# Binding a helix and strand on the protease Prp

A binder at this site on the ribosomal processing cysteine protease Prp from Eubacterium has to cover hydrophobic side chains on a helix and a neighbouring strand while satisfying the backbone groups and charges around them. The binder here is a nanobody, numbered sequentially along its chain, as is the target. All structures and binding effects described are computed predictions rather than measurements.

Target sequence: MTNITFYKTNNSFVGFRVLGHSGYAEEGSDIVCAGISVLTINFINSVDSFTNDKFILNENPDKALIEFKFKSKSSEQSQLLFKSLALGLNDLYEENRDFISLDYKEV

Starting nanobody: DVQLVESGGGSVQAGGSLRLSCAASGKTSSISIMGWFRQAPGKEREGVAAGITKSDTTYYADSVKGRFTVSLDNAENTVYLQMNSLKPEDTALYYCAARFRWVLNPLEVRDDYYWGQGTQVTVSS

Backbone model:
Amino acid sequence: MTNITFYKTNNSFVGFRVLGHSGYAEEGSDIVCAGISVLTINFINSVDSFTNDKFILNENPDKALIEFKFKSKSSEQSQLLFKSLALGLNDLYEENRDFISLDYKEV
Amino acid sequence: DVQLVESGGGSVQAGGSLRLSCAASGKTSSISIMGWFRQAPGKEREGVAAGITKSDTTYYADSVKGRFTVSLDNAENTVYLQMNSLKPEDTALYYCAARFRWVLNPLEVRDDYYWGQGTQVTVSS
């Protein structure tokens, strides 16, 4: 199961964490892992390409971990990109509830 | 469309220090990752250290953590590698590398990196 957590402060996105392999359904979950990866990679590259916001990444491939955090208050452009990421990941979660958990955490 | 020029290599005794630099030219505004790989004689090229141009995020191979520091000067389109406490096993040809898009596992060797010509680092015992 892949665990997705969005970090929020006062209704603003400040980061996210993707953790875990989708183990049981490895053959069927390749599509799930691929979808999560494409959405997260596109988000990170979009923030990097289209904004000047600073961020930190924490990555551990053995745990299938990607963690993203803004270093400081992010731009309106980054918030829009984050809403787009959340839309896509929520849609993927709704279609794959056996393989994805998705939570929001106030930080 | 990116050219990378390394400098700072040389010979040093074990325990010594060297500082590598790599200047990028061309389409430098599109660079997301800059870093360092190395290839010792008879071994495959391996990632050493890398940074993201718009982030404080850095990546280090386990074998160099605590000894090497990667840093980026975005104004000069230059990446540095400070190498301290050098060991004979650090002897290698060191390559500067750059990529336009962030990718998972940036220290893995990939065909879509831009590469410099390399600078030799030799650490004698």

At the outset, the nanobody's CDR2 meets the target's strand at Phe55 and Leu57, while CDR3 reaches the helix at Ile41, Ile44 and Asn45. Each round makes substitutions in the incumbent, the best design so far, and is judged against it.

## Round 1

What Thr57Ile + Asn105Ile produces is much weaker predicted binding. In the incumbent, Thr57 packs against target Leu57 and hydrogen-bonds to its backbone, while Asn105 meets target Glu59 and Pro61. Isoleucine lacks threonine's hydroxyl, a plausible cost, but the variant cannot be placed reliably enough to tell.

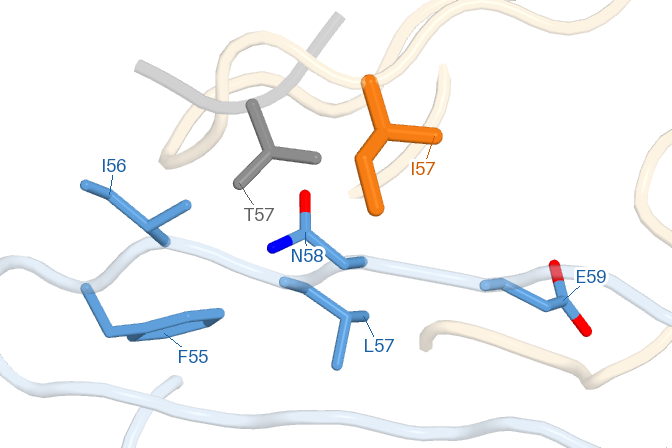
Thr57Ile beside target Phe55 through Glu59, with the old side chain gray, the new one orange and target residues blue. Only one of the repeated predictions is pictured each time, with dashes for its possible hydrogen bonds; the text counts only contacts that most of the models share.

## Round 2

Lys54His + Pro106Arg is likely a setback for binding. Lys54 lies against target Asp48 and hydrogen-bonds to the backbone of Asp48 and Thr51; Pro106 only grazes target Glu59. Histidine may be too short to replace lysine, though the variant's position is uncertain.

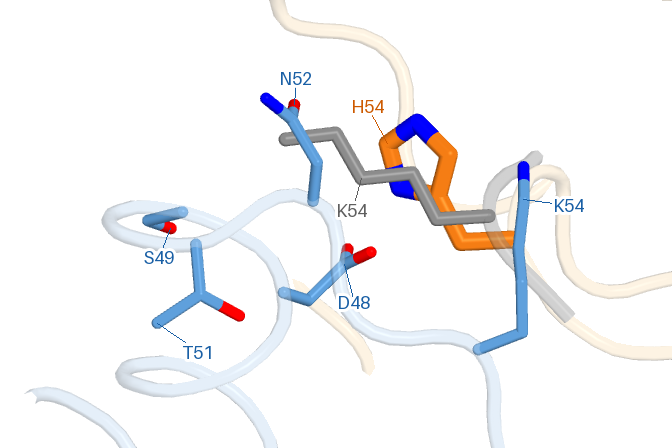
Lys54His near target Asp48, Thr51 and Asn52.

## Round 3

Should the binder carry Thr57Asp + Leu104Gly, its predicted affinity falls sharply. Aspartate brings charge beside target Leu57, and glycine removes the side chain covering target Ile41 and Ile66. Either could be costly, and no dependable complex emerges.

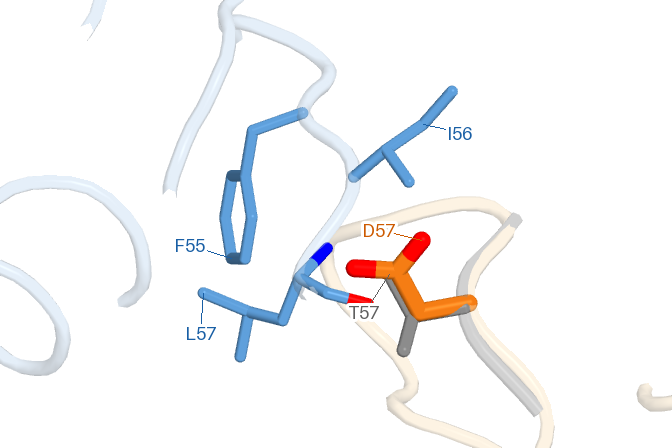
Thr57Asp near target Phe55, Ile56 and Leu57, with the variant laid onto the earlier design's pose.

## Round 4

Thr53Lys + Leu104Tyr produces tighter predicted binding and becomes the incumbent. Tyr104 keeps leucine's contacts with target Ile41 and Ile66, reaches Ser37 and hydrogen-bonds to Thr40. The binder's Trp102 also gains target Ile66. Thr53 only brushed target Asp48 and Lys53 makes no lasting contact, so tyrosine is the likelier contributor.

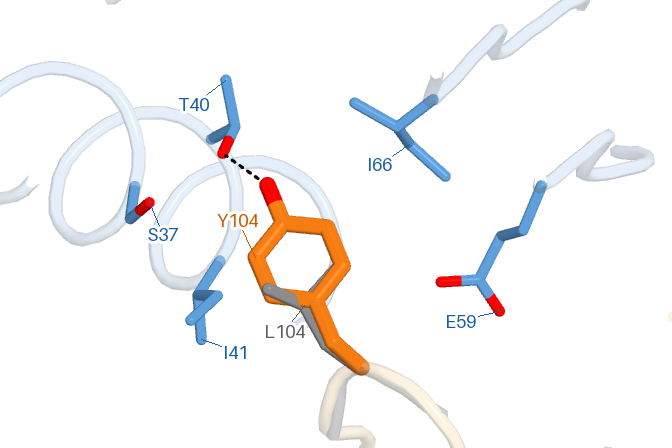
Leu104Tyr among target Ser37, Thr40, Ile41 and Ile66.

## Round 5

Lys54Arg + Ser55Val + Arg101Ile is likely a major setback for binding. Ser55 rests on target Phe55 and hydrogen-bonds to its backbone, which valine's side chain cannot do. The binder's contacts from Lys54 to target Asp48 and from Arg101 to target Asn45 are also at stake. Without a trustworthy model, the cause stays open.

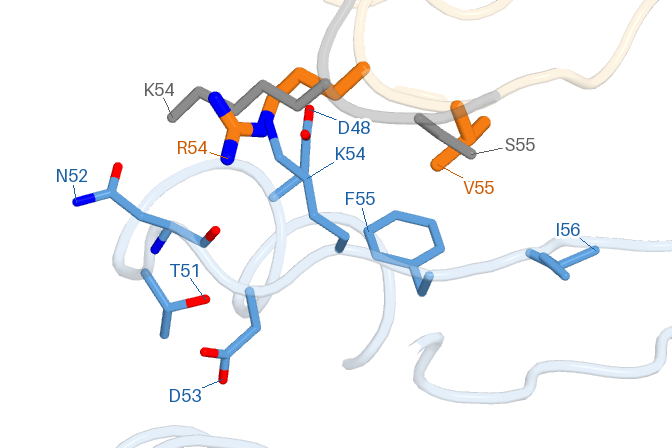
Lys54Arg and Ser55Val near target Asp48, Thr51 and Phe55.

## Round 6

With Phe100Leu + Tyr104Leu, affinity is expected to fall. Leu104 still covers target Ile41 and Ile66 but gives up Ser37 and Thr40, and the binder's Trp102 trades target Ile66 for Glu59. Position 100 has no persistent target contact either way, so this supports, without isolating, an advantage of tyrosine over leucine.

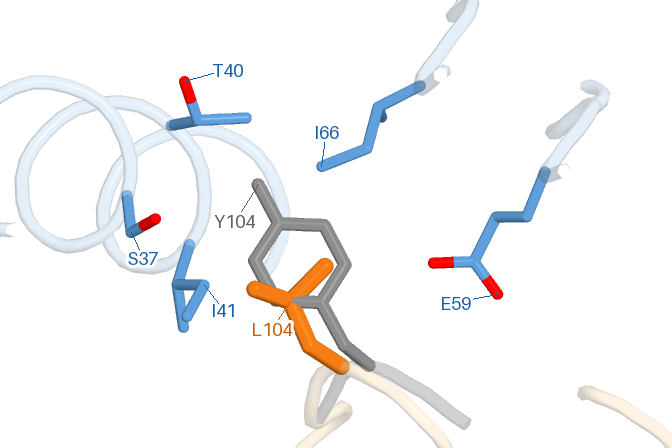
Tyr104Leu beside target Ser37, Thr40, Ile41 and Ile66.

## Round 7

What Ile52Gln + Ser55Thr + Asp56Ser produces is far weaker predicted binding. Glutamine makes the contact with target Leu57 polar, threonine adds a methyl near target Phe55, and serine removes the charge pairing with target Lys71. The variant's placement is too uncertain to separate these effects.

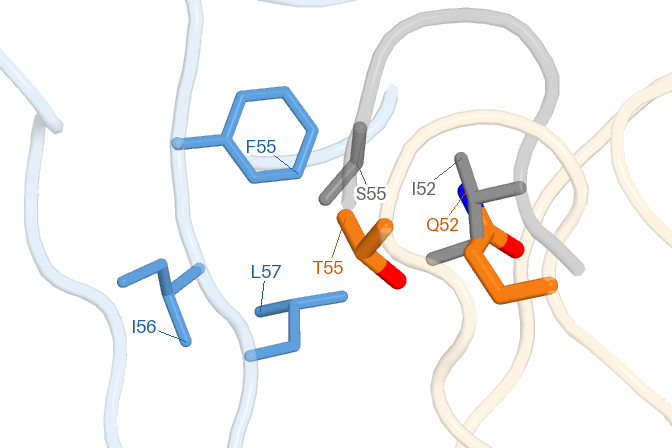
Ser55Thr and Ile52Gln near target Phe55, Ile56 and Leu57.

## Round 8

Ile52Leu + Tyr104Pro + Asn105Gly is likely an improvement in binding, and all three substitutions carry forward. Position 52 shifts its packing from target Leu57 to Phe55. Pro104 retains target Ile41 and Ile66, though not Ser37 or Thr40. Gly105 gives up target Pro61 but makes a backbone hydrogen bond to Glu59, which the binder's Trp102 now also packs against and hydrogen-bonds to. Proline and glycine may reshape the loop favorably; tyrosine's extra contacts are evidently dispensable in this combination.

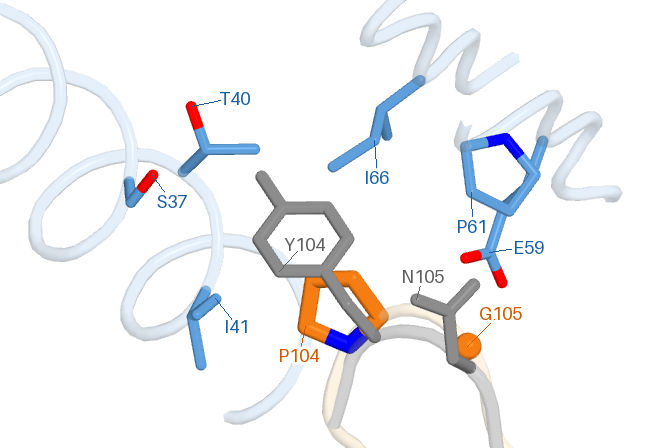
Tyr104Pro and Asn105Gly near target Ile41, Glu59, Pro61 and Ile66.

## Round 9

Should the binder carry Ser32Tyr + Ser55Thr + Pro106Phe, its computed affinity drops steeply. Ser32, in CDR1, hydrogen-bonds to target Asp48, and tyrosine may be too large for that role. Threonine and phenylalanine add bulk near target Phe55 and Glu59, respectively. No reliable structure confirms any crowding.

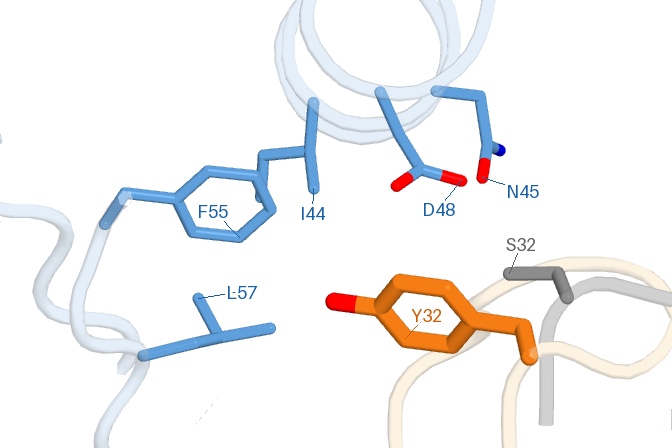
Ser32Tyr near target Ile44, Asn45 and Asp48.

## Round 10

Ser55Arg + Trp102Phe produces much weaker predicted binding. Arg55 forms a salt bridge with target Asp48 and reaches Asp53, but loses serine's hydrogen bond to the target Phe55 backbone. The smaller Phe102 loses target Ile41 and the hydrogen bond to Glu59. The new charge pair apparently cannot compensate.

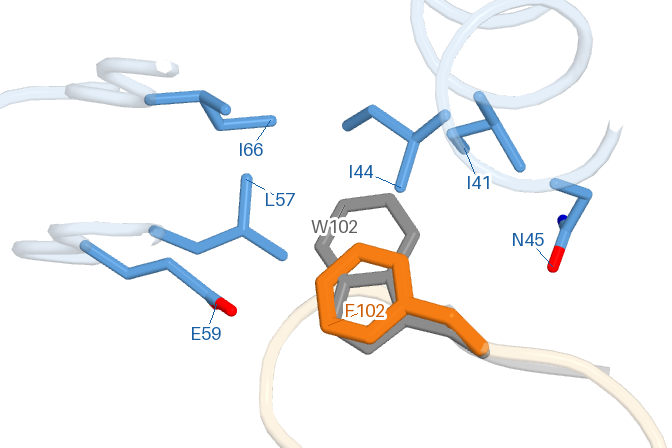
Trp102Phe among target Ile41, Ile44, Leu57 and Glu59.

## Round 11

Ser32Tyr + Arg101Tyr is likely a severe setback for binding. Rigid rings replace a small hydrogen-bond partner for target Asp48 and a flexible side chain lying against target Asn45. They may fit poorly along the helix, but the modelled arrangement is too doubtful to say.

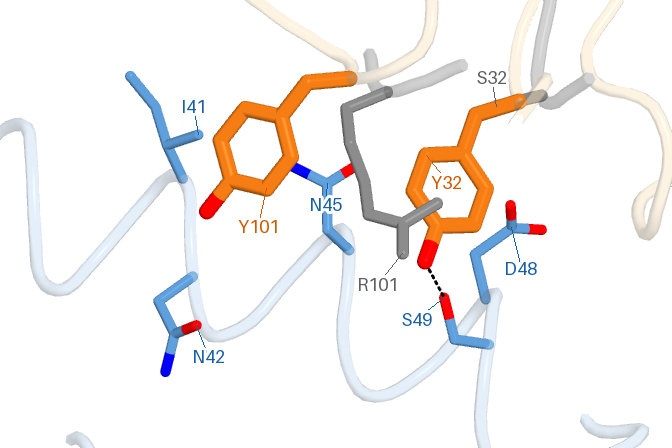
Ser32Tyr and Arg101Tyr near target Asn45 and Asp48.

## Round 12

With Asp56Gly + Trp102Tyr + Arg110Lys, predicted affinity falls. Gly56 forfeits the salt bridge to target Lys71. Tyr102 keeps a hydrogen bond to target Glu59 but, like phenylalanine, misses Ile41. Position 110 stays out of steady contact. New backbone hydrogen bonds, from binder Lys54 to target Lys54 and binder Ser55 to target Lys71, seem insufficient to offset the losses.

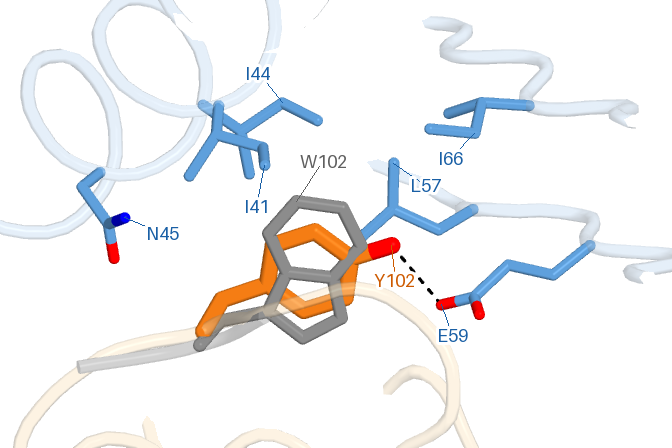
Trp102Tyr among target Ile41, Ile44, Leu57 and Glu59.

## Round 13

What Lys53Arg + Trp102Phe + Pro106Phe produces is far weaker computed binding. Position 53 remains unengaged, and Phe102 again loses target Ile41. Phe106 gains packing on target Leu57 and Glu59 and a backbone hydrogen bond to the latter. However, the binder's Thr57 stops packing on target Leu57 and its Tyr59 loses a hydrogen bond to target Glu59, suggesting that the new ring displaces existing contacts.

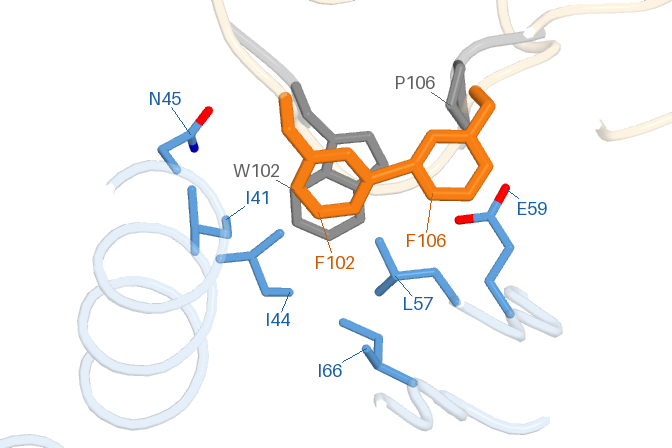
Trp102Phe and Pro106Phe near target Ile41, Leu57 and Glu59.

## Round 14

Thr57Pro + Pro104Ser + Gly105Arg is likely a large setback for binding. Pro57 still packs against target Leu57 but loses the hydrogen bond to its backbone. Ser104 abandons target Ile41 and Ile66 for a hydrogen bond to Glu59. Arg105 adds target Pro61, while the binder's Tyr59 and Trp102 each loosen their hold on Glu59. Lost strand bonding and hydrophobic cover probably outweigh the gains.

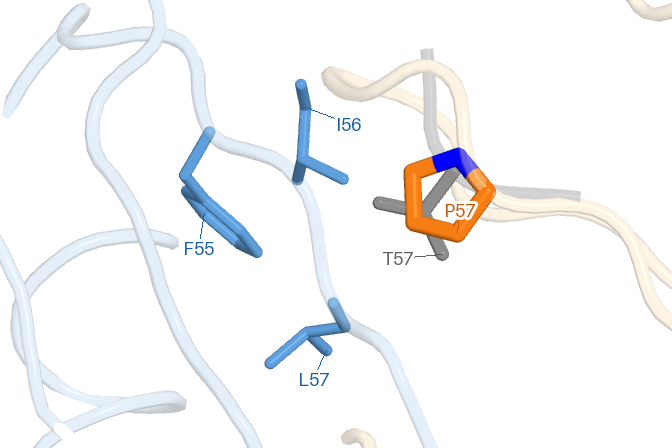
Thr57Pro against target Phe55, Ile56 and Leu57.

## Round 15

Should the binder carry Thr57Lys + Arg101Glu, its expected affinity falls sharply. Lysine replaces the compact hydroxyl-bearing partner of target Leu57, and glutamate reverses the charge beside target Asn45, on a helix that also carries Asp48. Repulsion is possible, but there is no credible complex to inspect.

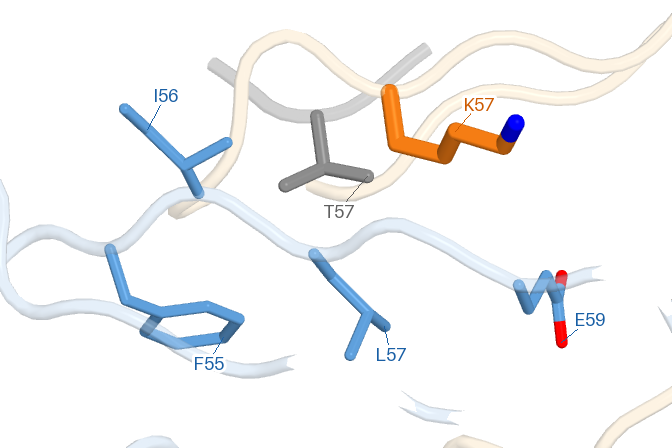
Thr57Lys near target Phe55, Leu57 and Glu59.

## Round 16

Lys53Met + Gly105His produces tighter predicted binding and becomes the incumbent. His105 keeps the backbone hydrogen bond to target Glu59 and adds packing on Pro61, while Met53, like lysine, has no stable target contact. Binder Lys54 gains a backbone hydrogen bond to target Lys54, though Trp102 lets go of target Glu59. Covering Pro61 may help, but arginine did so too in round 14, so that contact alone guarantees nothing.

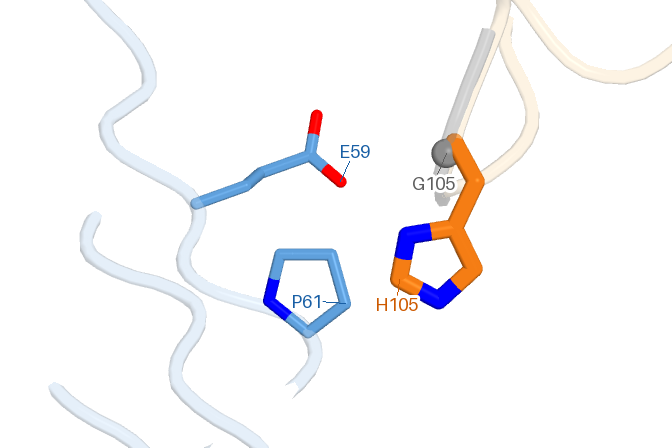
Gly105His beside target Glu59 and Pro61.

## Round 17

Leu52Tyr + Ser55Asn + Thr57Ala is likely a major setback for binding. Tyr52 extends from target Phe55 to Ile44 and Leu57, and Asn55 hydrogen-bonds to target Asp48. Yet positions 55 and 57 both lose their hydrogen bonds to the strand backbone, as do binder Lys54 to target Thr51 and binder Tyr59 to the side of target Glu59. Broader packing seems a poor exchange for this polar network.

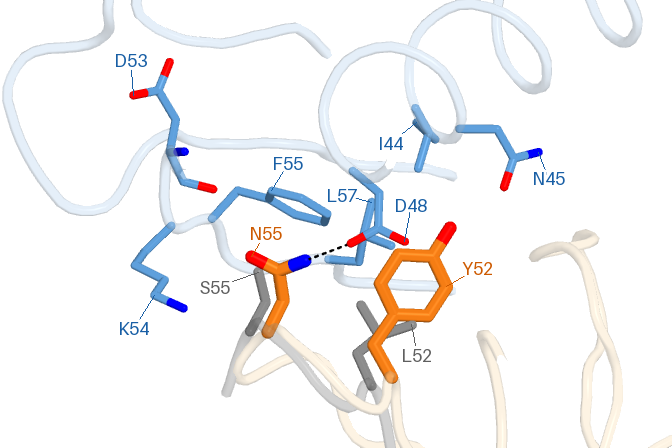
Ser55Asn and Leu52Tyr near target Ile44, Asp48, Phe55 and Leu57.

## Round 18

With Ser55Val + Tyr59Phe, predicted affinity drops steeply. Both substitutions remove a hydroxyl. Val55 packs against target Lys54 and Phe55 without bonding to the backbone, and Phe59 only skims target Glu59, which tyrosine packed against and hydrogen-bonded to. Binder His105 gains a hydrogen bond to Glu59, but Asp56 loses target Lys71 and Trp102 loses target Ile41, suggesting a wider shift.

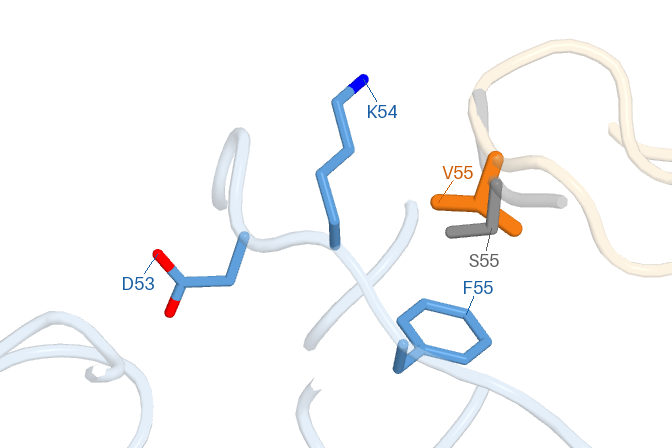
Ser55Val beside target Asp53, Lys54 and Phe55.

## The resulting design

The best design is the one from round 16, carrying Ile52Leu + Thr53Met + Leu104Pro + Asn105His relative to the start. It is predicted to bind far better, with a confidently modelled interface.

Final nanobody: DVQLVESGGGSVQAGGSLRLSCAASGKTSSISIMGWFRQAPGKEREGVAAGLMKSDTTYYADSVKGRFTVSLDNAENTVYLQMNSLKPEDTALYYCAARFRWVPHPLEVRDDYYWGQGTQVTVSS

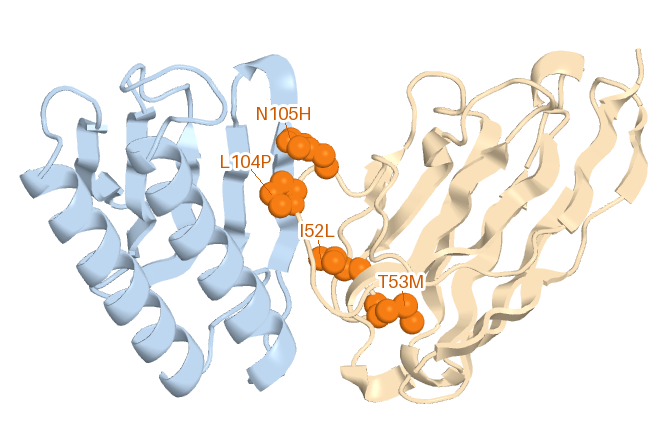
The whole final complex, with the target pale blue, the binder pale orange and side chains that differ from the start as orange spheres.

## What the target wants

Because substitutions come in groups, these preferences are inferences. Along the target's strand, the predictions favor small hydroxyl-bearing binder residues, Ser55 and Thr57, bonded to the backbone of target Phe55 and Leu57, with an aliphatic residue such as Leu52 alongside. Every variant replacing either hydroxyl residue fares much worse, even with threonine at 55.

Over the target's hydrophobic patch, they favor Trp102, which spans Ile41, Ile44 and Leu57, and a residue at 104 covering Ile41 and Ile66, such as proline or tyrosine. His105 suits target Glu59 and Pro61. Around the edge, they favor keeping binder Ser32 and Lys54 by target Asp48, Asp56 by Lys71, Tyr59 by Glu59 and Arg101 by Asn45.

The predictions argue against smaller rings at 102, glycine or serine at 104, bulky residues at 32 or 106, and new contacts bought at the cost of hydrogen bonds to the target's strand.